Designing a minibinder against a bacterial Rieske domain-containing protein

The binder covers a patch of this bacterial Rieske domain-containing protein where hydrophobic strand residues sit beside a loop carrying valine, tryptophan and arginine. A short helix and a glutamate on another loop add polar contacts.

The target sequence: MKKIYLCRKSEVTRENPFVFNLNHREQIVLFSTTERYFAVENRYPYAGANLHEGIVENKILMCVWRGWRFDLESGQCLNEYRTRLKTYPVFTENDKLFLVISTS

The starting minibinder, 81 residues long: MVEEFIKRLEKIVEAYKKKGIKIGPFEFAGKLFDLERKEIEKLRKEGKVSEEEIEELHKKFYKLMVKLVAWFKEKLKEERQ

Predicted complex (target, then binder):
């Protein structure tokens, strides 16, 4: 398990999600919600649309391409059973936010 | 036909912005996506437009939604200040 520093809590808000390049192929978006922080891949699996441009309410993300809804906790698409976003655990320490990834 | 639908949505959006937020941004955006889906289903069933024209409708709708979501985010930012 590896923790990667992302940002402070003040740098991410409901209207301003935090976008982070994990590597040259993977971009992550961190959403702030009333319940907690969620981190998912910043790419709509089908059309390549940027998910950070979407609308979040509670733990549900609506993307702007086709209005598909994703459960940010599980990554599950509510409009298409076989579609799932990659999710990442978020670790909070005081005012700092970290992405949790597996080490191999 | 495509332009008429898009102009109708634009009027709905402007009315929503003018009256303030009676329903939340998430619910309103969802209703707009439902309207587009129903319009596309209607156009395909009638068979009077090509798939190319339907794709043009979706592209115009997408641009409208991007602008609307940007507007939502600016309003949230203003309210927090």

Initially, F26 and F33 on binder helix 2 lie around target M62. Binder helix 3 runs from target W65, past V64 and I55, to target E15, which forms a salt bridge with binder R80. All structures and effects described here come from computational prediction, not measurement. Each trial mutates the best design so far, the incumbent, and is compared with it.

1. H to W at position 58 is predicted to be better. On binder helix 3, the histidine rests against target W65 and hydrogen bonds to its backbone. Tryptophan gives up that bond but reaches target R66 as well as W65, so its broader ring may cover this loop better. Binder E55, K59 and V66 also gain contact with the loop, while binder F26 loses target R69. The mutation is kept.

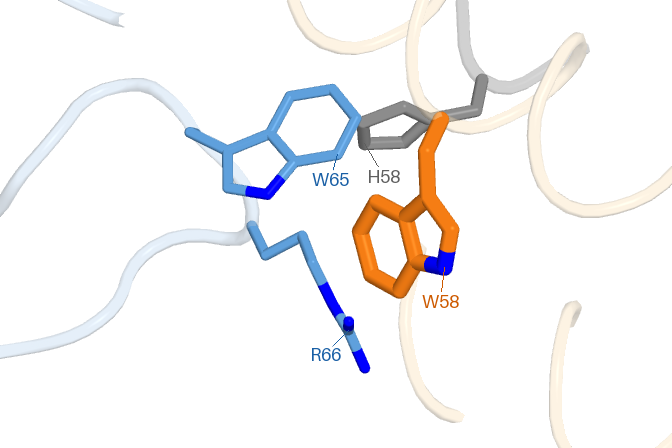
H to W at position 58 beside target W65 and R66, with the old side chain gray, the new one orange and target residues blue. Throughout, dashed lines are the polar contacts of just the one model drawn; some don't hold up in repeat predictions, and the text doesn't count them.

2. With R to Y at position 37, Y to M at position 62 and K to R at position 73, predicted binding surpasses the incumbent's. On helix 2, binder Y37 keeps the hydrogen bond to the target R66 backbone and adds packing there. On helix 3, binder M62 still touches target A49, V64 and W65 but loses the bond to E53. Binder R73 retains target E15 and H52, adding P17 and a hydrogen bond to the G54 backbone. All three carry forward, though none can be credited alone.

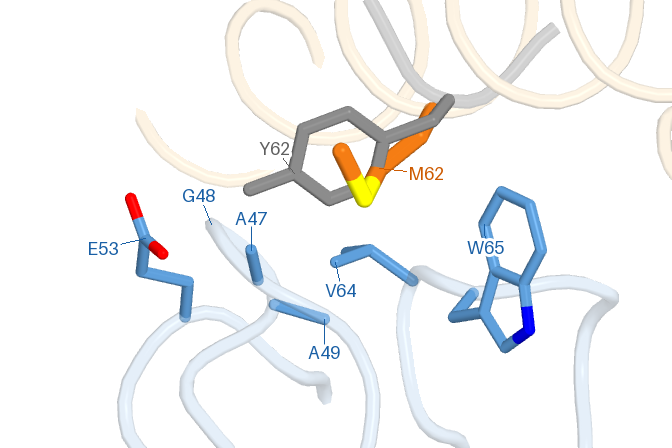
Y to M at position 62, with target A49, E53, V64 and W65.

3. This trial takes M to I at position 62, R to H at position 73 and R to N at position 80. The computed verdict is a large loss. No reliable pose emerges, so the new contacts are unknown. Both arginines sit against target E15 in the incumbent, and shorter, largely uncharged replacements plausibly suit that acid poorly, although the branched isoleucine may also contribute. The incumbent stays.

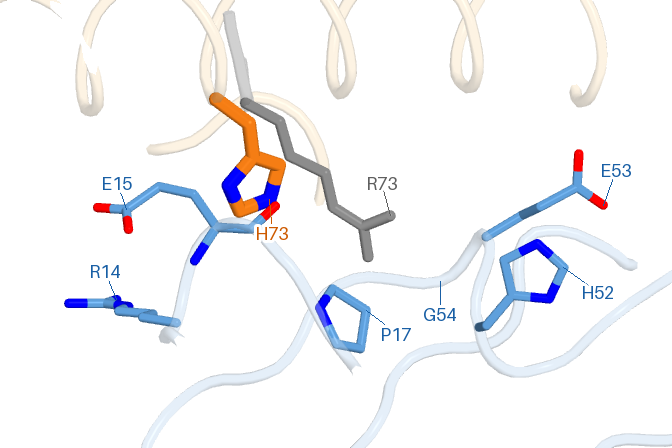
R to H at position 73, laid onto the earlier design's pose, near target E15, P17, H52 and G54.

4. W to L at position 58 with M to L at position 62 is expected to be neutral for binding. The leucines reach the same target residues as before: W65 and R66 from position 58, and A49, V64 and W65 from position 62. Binder E55 and K59 lose target W65, while binder E36 gains a salt bridge to target R66. This loop apparently accepts other hydrophobic shapes, but neither mutation is kept.

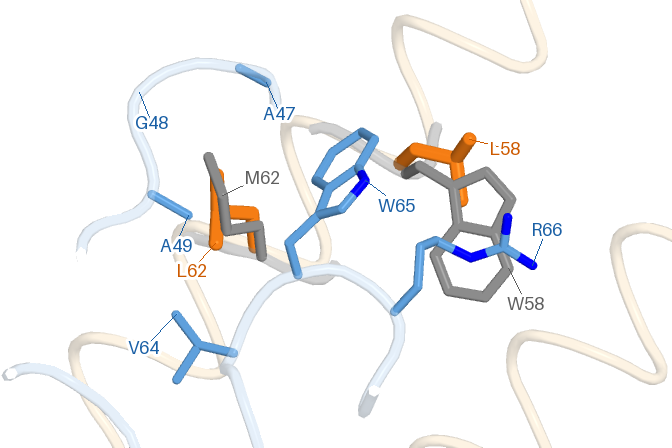
M to L at position 62 and W to L at position 58, with target A49, V64, W65 and R66.

5. Combining E to R at position 55, R to E at position 73 and L to Q at position 76 greatly weakens predicted binding. The variant cannot be placed with confidence. In the incumbent, binder E55 on helix 3 hydrogen bonds to target Y46, and binder R73 and L76 lie against target E15. Repulsion between E15 and the new glutamate is a reasonable guess, but the other mutations cloud it. All are discarded.

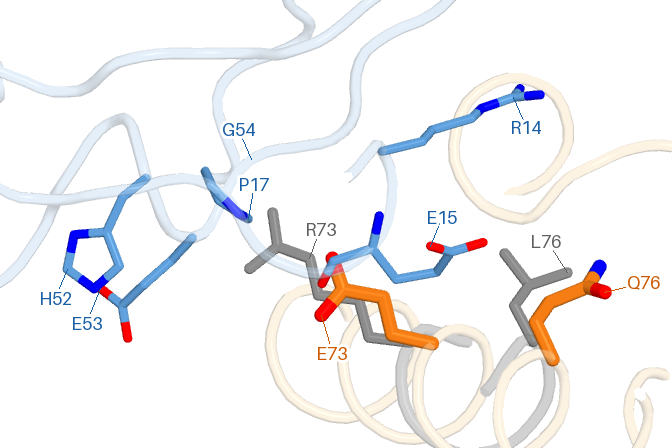
R to E at position 73 and L to Q at position 76, laid onto the earlier design's pose, near target R14, E15 and H52.

6. For A to E at position 29 with L to M at position 76, the prediction is far worse. Binder A29, on helix 2, only grazes target M62, and binder L76 contacts target E15. The variant has no dependable pose to inspect. Burying a carboxylate beside the target's hydrophobic strand residues would probably be costly, though the methionine is not tested separately. The incumbent stands.

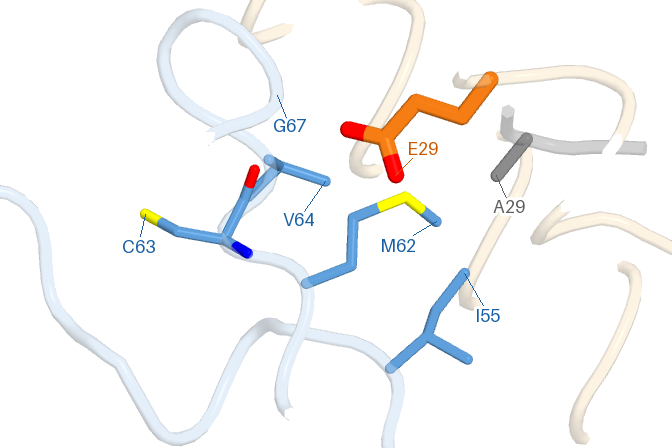
A to E at position 29, with target I55, M62 and V64.

7. With Y to R at position 37, W to F at position 58 and R to K at position 73, modelled binding resembles the incumbent's. Binder F58 preserves the packing against target W65 and R66. Binder R37 makes no lasting contact, K73 holds target E15 and H52 but drops P17 and G54, and binder R80 packs less against E15. These losses don't explain the level result, and they suggest that neither binder Y37 nor R73 is essential. Nothing carries forward.

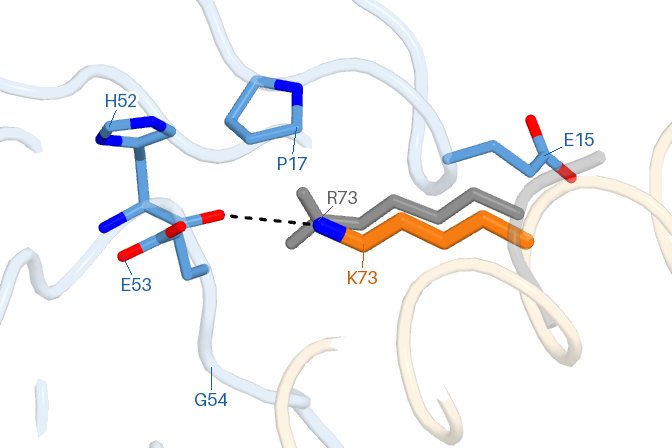
R to K at position 73, with target E15, P17, H52 and G54.

8. Next come F to L at position 33, Y to Q at position 37 and W to Y at position 58. The predicted verdict is a large loss. Binder F33 spans target M62, V64, R66 and G67, whereas leucine reaches only M62 and G67. Binder Q37 lets go of target R66, and binder R80 loses packing on target E15. Binder Y58 keeps its packing and adds a hydrogen bond to R66, which seemingly cannot compensate. The set is dropped.

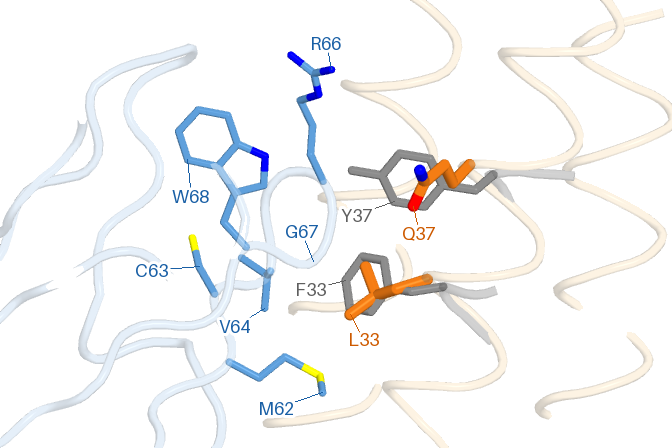
F to L at position 33 and Y to Q at position 37, with target M62, V64, R66 and G67.

9. F to Q at position 33 weakens predicted binding. Glutamine keeps target M62 and G67 but loses V64 and R66, just as leucine does in trial 8. Because this mutation stands alone, the cost belongs to position 33. The likely reason is that a flat, hydrophobic ring bridges strand and loop better than a flexible, polar amide. Phenylalanine stays.

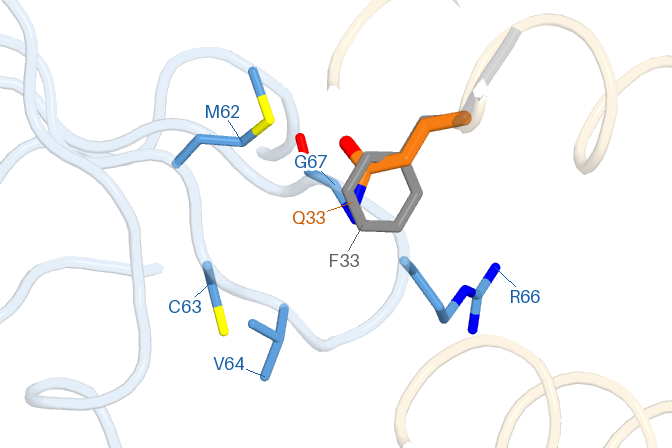
F to Q at position 33, with target M62, V64, R66 and G67.

10. R to Y at position 73 with R to Y at position 80 is expected to be highly detrimental to binding. No convincing bound arrangement is found. The mutations remove the charge behind the salt bridge to target E15, along with the guanidinium that bonds to the target H52 and G54 backbone. As in trial 3, this end of helix 3 seems to need long, positive side chains. Both arginines remain.

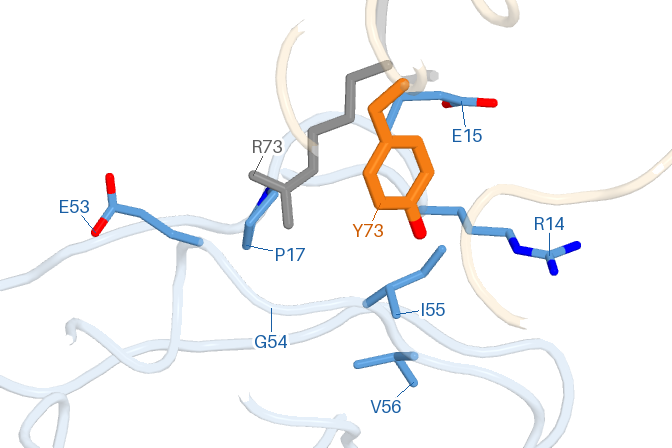
R to Y at position 73, laid onto the earlier design's pose, near target E15, P17 and G54.

11. For Y to E at position 37 with K to R at position 77, the computed call is no real difference. Binder E37 only brushes target R66, giving up the tyrosine's backbone hydrogen bond. On helix 3, binder R77 trades packing against target E15 for a hydrogen bond to target N16. Either both positions are tolerant or the effects cancel. The incumbent is unchanged.

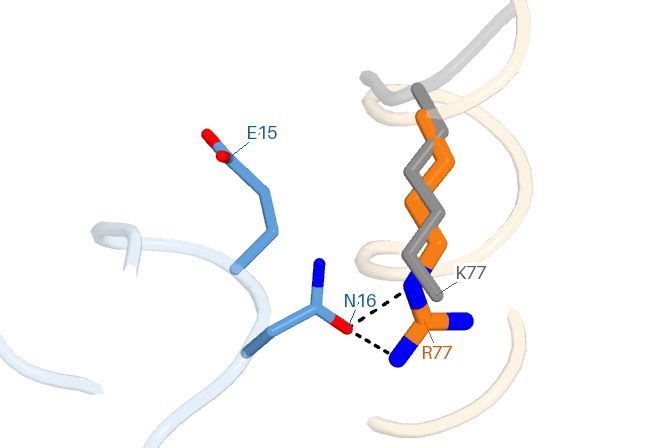
K to R at position 77, with target E15 and N16.

12. With F to L at position 33 and K to A at position 59, predicted binding trails the incumbent's. This time binder L33 keeps target R66, but it again misses V64. Binder A59, on helix 3, scarcely reaches target W65, where the lysine packs, and binder F26 loses target V56. Every replacement of binder F33 loses V64, which makes that contact the leading suspect. Neither mutation is adopted.

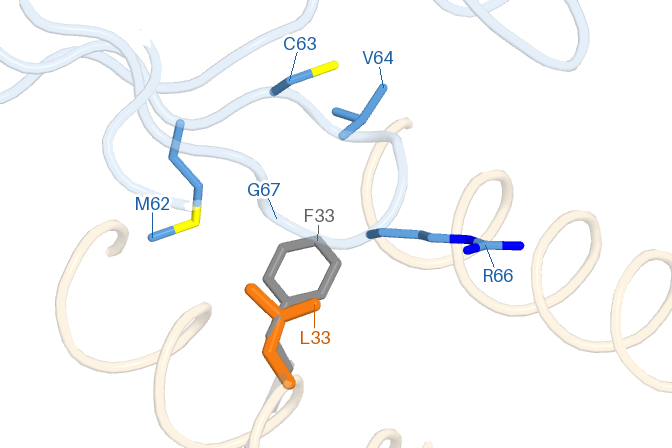
F to L at position 33, with target M62, V64, R66 and G67.

13. This trial combines F to L at position 26, Y to E at position 37 and R to K at position 73. The modelled verdict is a large loss. Binder L26 keeps target I55, E57, I60 and M62 and gains a backbone hydrogen bond with E57, but loses V56. Binder E37 forms a salt bridge with target R66, binder K73 drops target P17 and G54, and binder L76 and R80 lose packing on target E15. Since E37 and K73 each appear in neutral trials, suspicion falls on the missing ring at position 26, though the combination could be responsible. The incumbent holds.

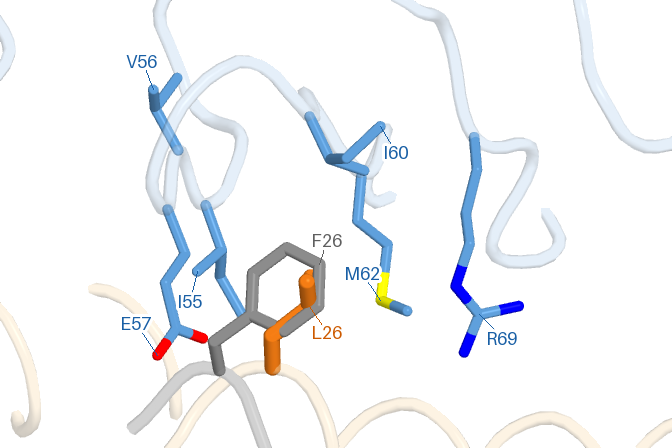
F to L at position 26, with target I55, V56, E57, I60 and M62.

14. E to D at position 55 is predicted to be neutral for binding. The shorter acid keeps the hydrogen bond to target Y46 but no longer packs against Y46 or W65. That packing therefore appears to add little at this edge of the interface. Glutamate is retained.

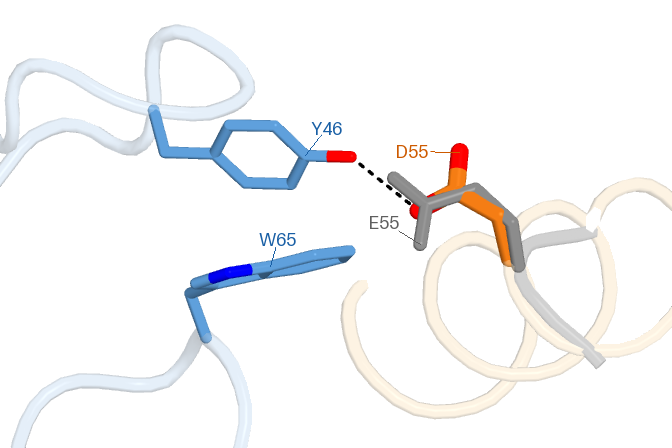
E to D at position 55, with target Y46 and W65.

15. K to T at position 59 leaves predicted binding essentially unchanged. Lysine lies against target W65, whereas threonine just skims W65 and Y46. Binder E55 gains a salt bridge to target R66, and binder F26 loses target V56. Position 59 looks tolerant, which supports blaming position 33 in trial 12, and losing V56 alone seems insufficient to explain trial 13. The mutation is not kept.

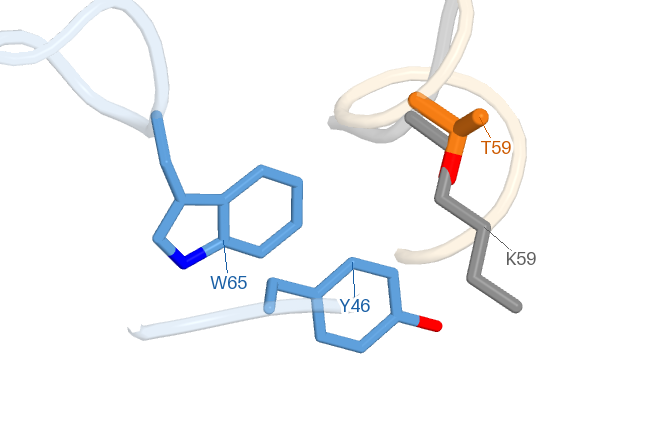
K to T at position 59, with target Y46 and W65.

16. For A to V at position 29 with M to Y at position 62, the prediction is better. Where alanine hardly meets target M62, binder V29 packs against both it and target I55, plausibly filling a hydrophobic gap. Binder Y62, the starting residue, regains its hydrogen bond to target E53 and keeps V64 and W65, though not A49. Binder E55, W58 and K59 lose target W65, while E55 forms a salt bridge with target R66. The contributions cannot be separated, and both mutations enter the incumbent.

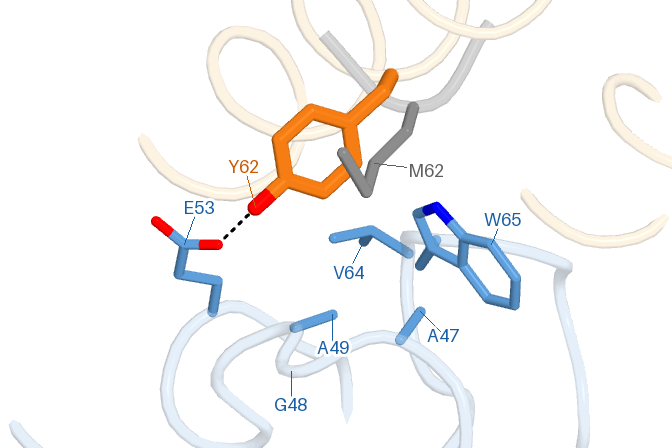
M to Y at position 62, with target A49, E53, V64 and W65.

17. With G to N at position 24 and E to A at position 41, computed binding is much like the incumbent's. In a binder loop, N24 hydrogen bonds to target E57, where glycine has no stable contact. Position 41, on helix 2, engages the target with neither side chain. Target R66 switches its salt bridge from binder E55 to E36, and binder W58 regains target W65. The new hydrogen bond may simply replace one to water. Neither mutation is kept.

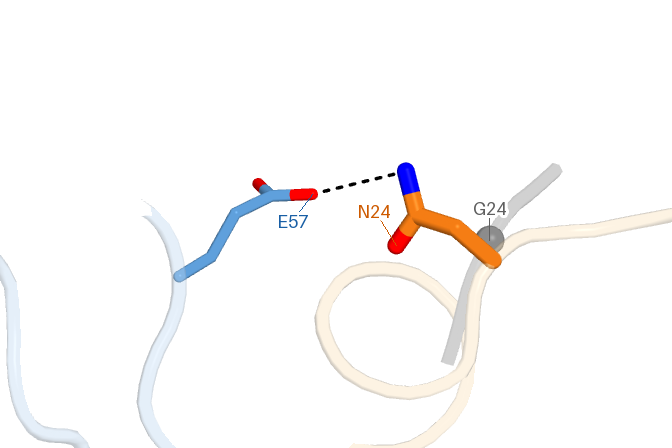
G to N at position 24, with target E57.

The best design overall comes from trial 16 and is predicted to bind far better than the start, with a confidently modelled interface. It carries A to V at position 29, R to Y at position 37, H to W at position 58 and K to R at position 73.

Its sequence: MVEEFIKRLEKIVEAYKKKGIKIGPFEFVGKLFDLEYKEIEKLRKEGKVSEEEIEELWKKFYKLMVKLVAWFREKLKEERQ

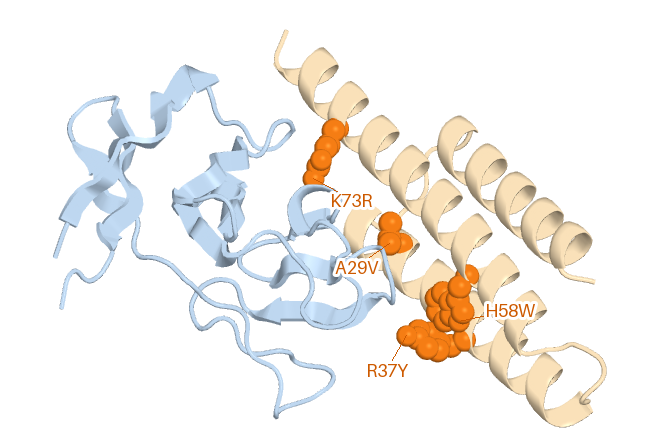
The whole final complex, with the target pale blue, the binder pale orange and side chains that differ from the start as orange spheres.

The predictions favor a hydrophobic face on binder helix 2, laid over target I55, M62 and V64. Phenylalanine at position 33 has the most direct support, while phenylalanine at 26 and valine at 29 are inferred from combined mutations. Against the target loop from V64 to R66, they favor sizeable hydrophobic side chains at binder positions 58 and 62. Tryptophan beats histidine at 58, with leucine and phenylalanine tolerated in combinations, and tyrosine at 62 can also bond to target E53. Near target E15, they favor positive charge on the binder: arginine or lysine at 73 and arginine at 80, with leucine at 76 between them.

On the same evidence, avoid shrinking the rings at binder positions 26 and 33, placing an acid at 29 or 73, or stripping positive charge from the end of helix 3, remembering that most of these changes are tested only in combination. Binder positions 24, 37, 41, 55, 59 and 77 look more forgiving, and an extra hydrogen bond or salt bridge at the rim does not reliably improve predicted binding.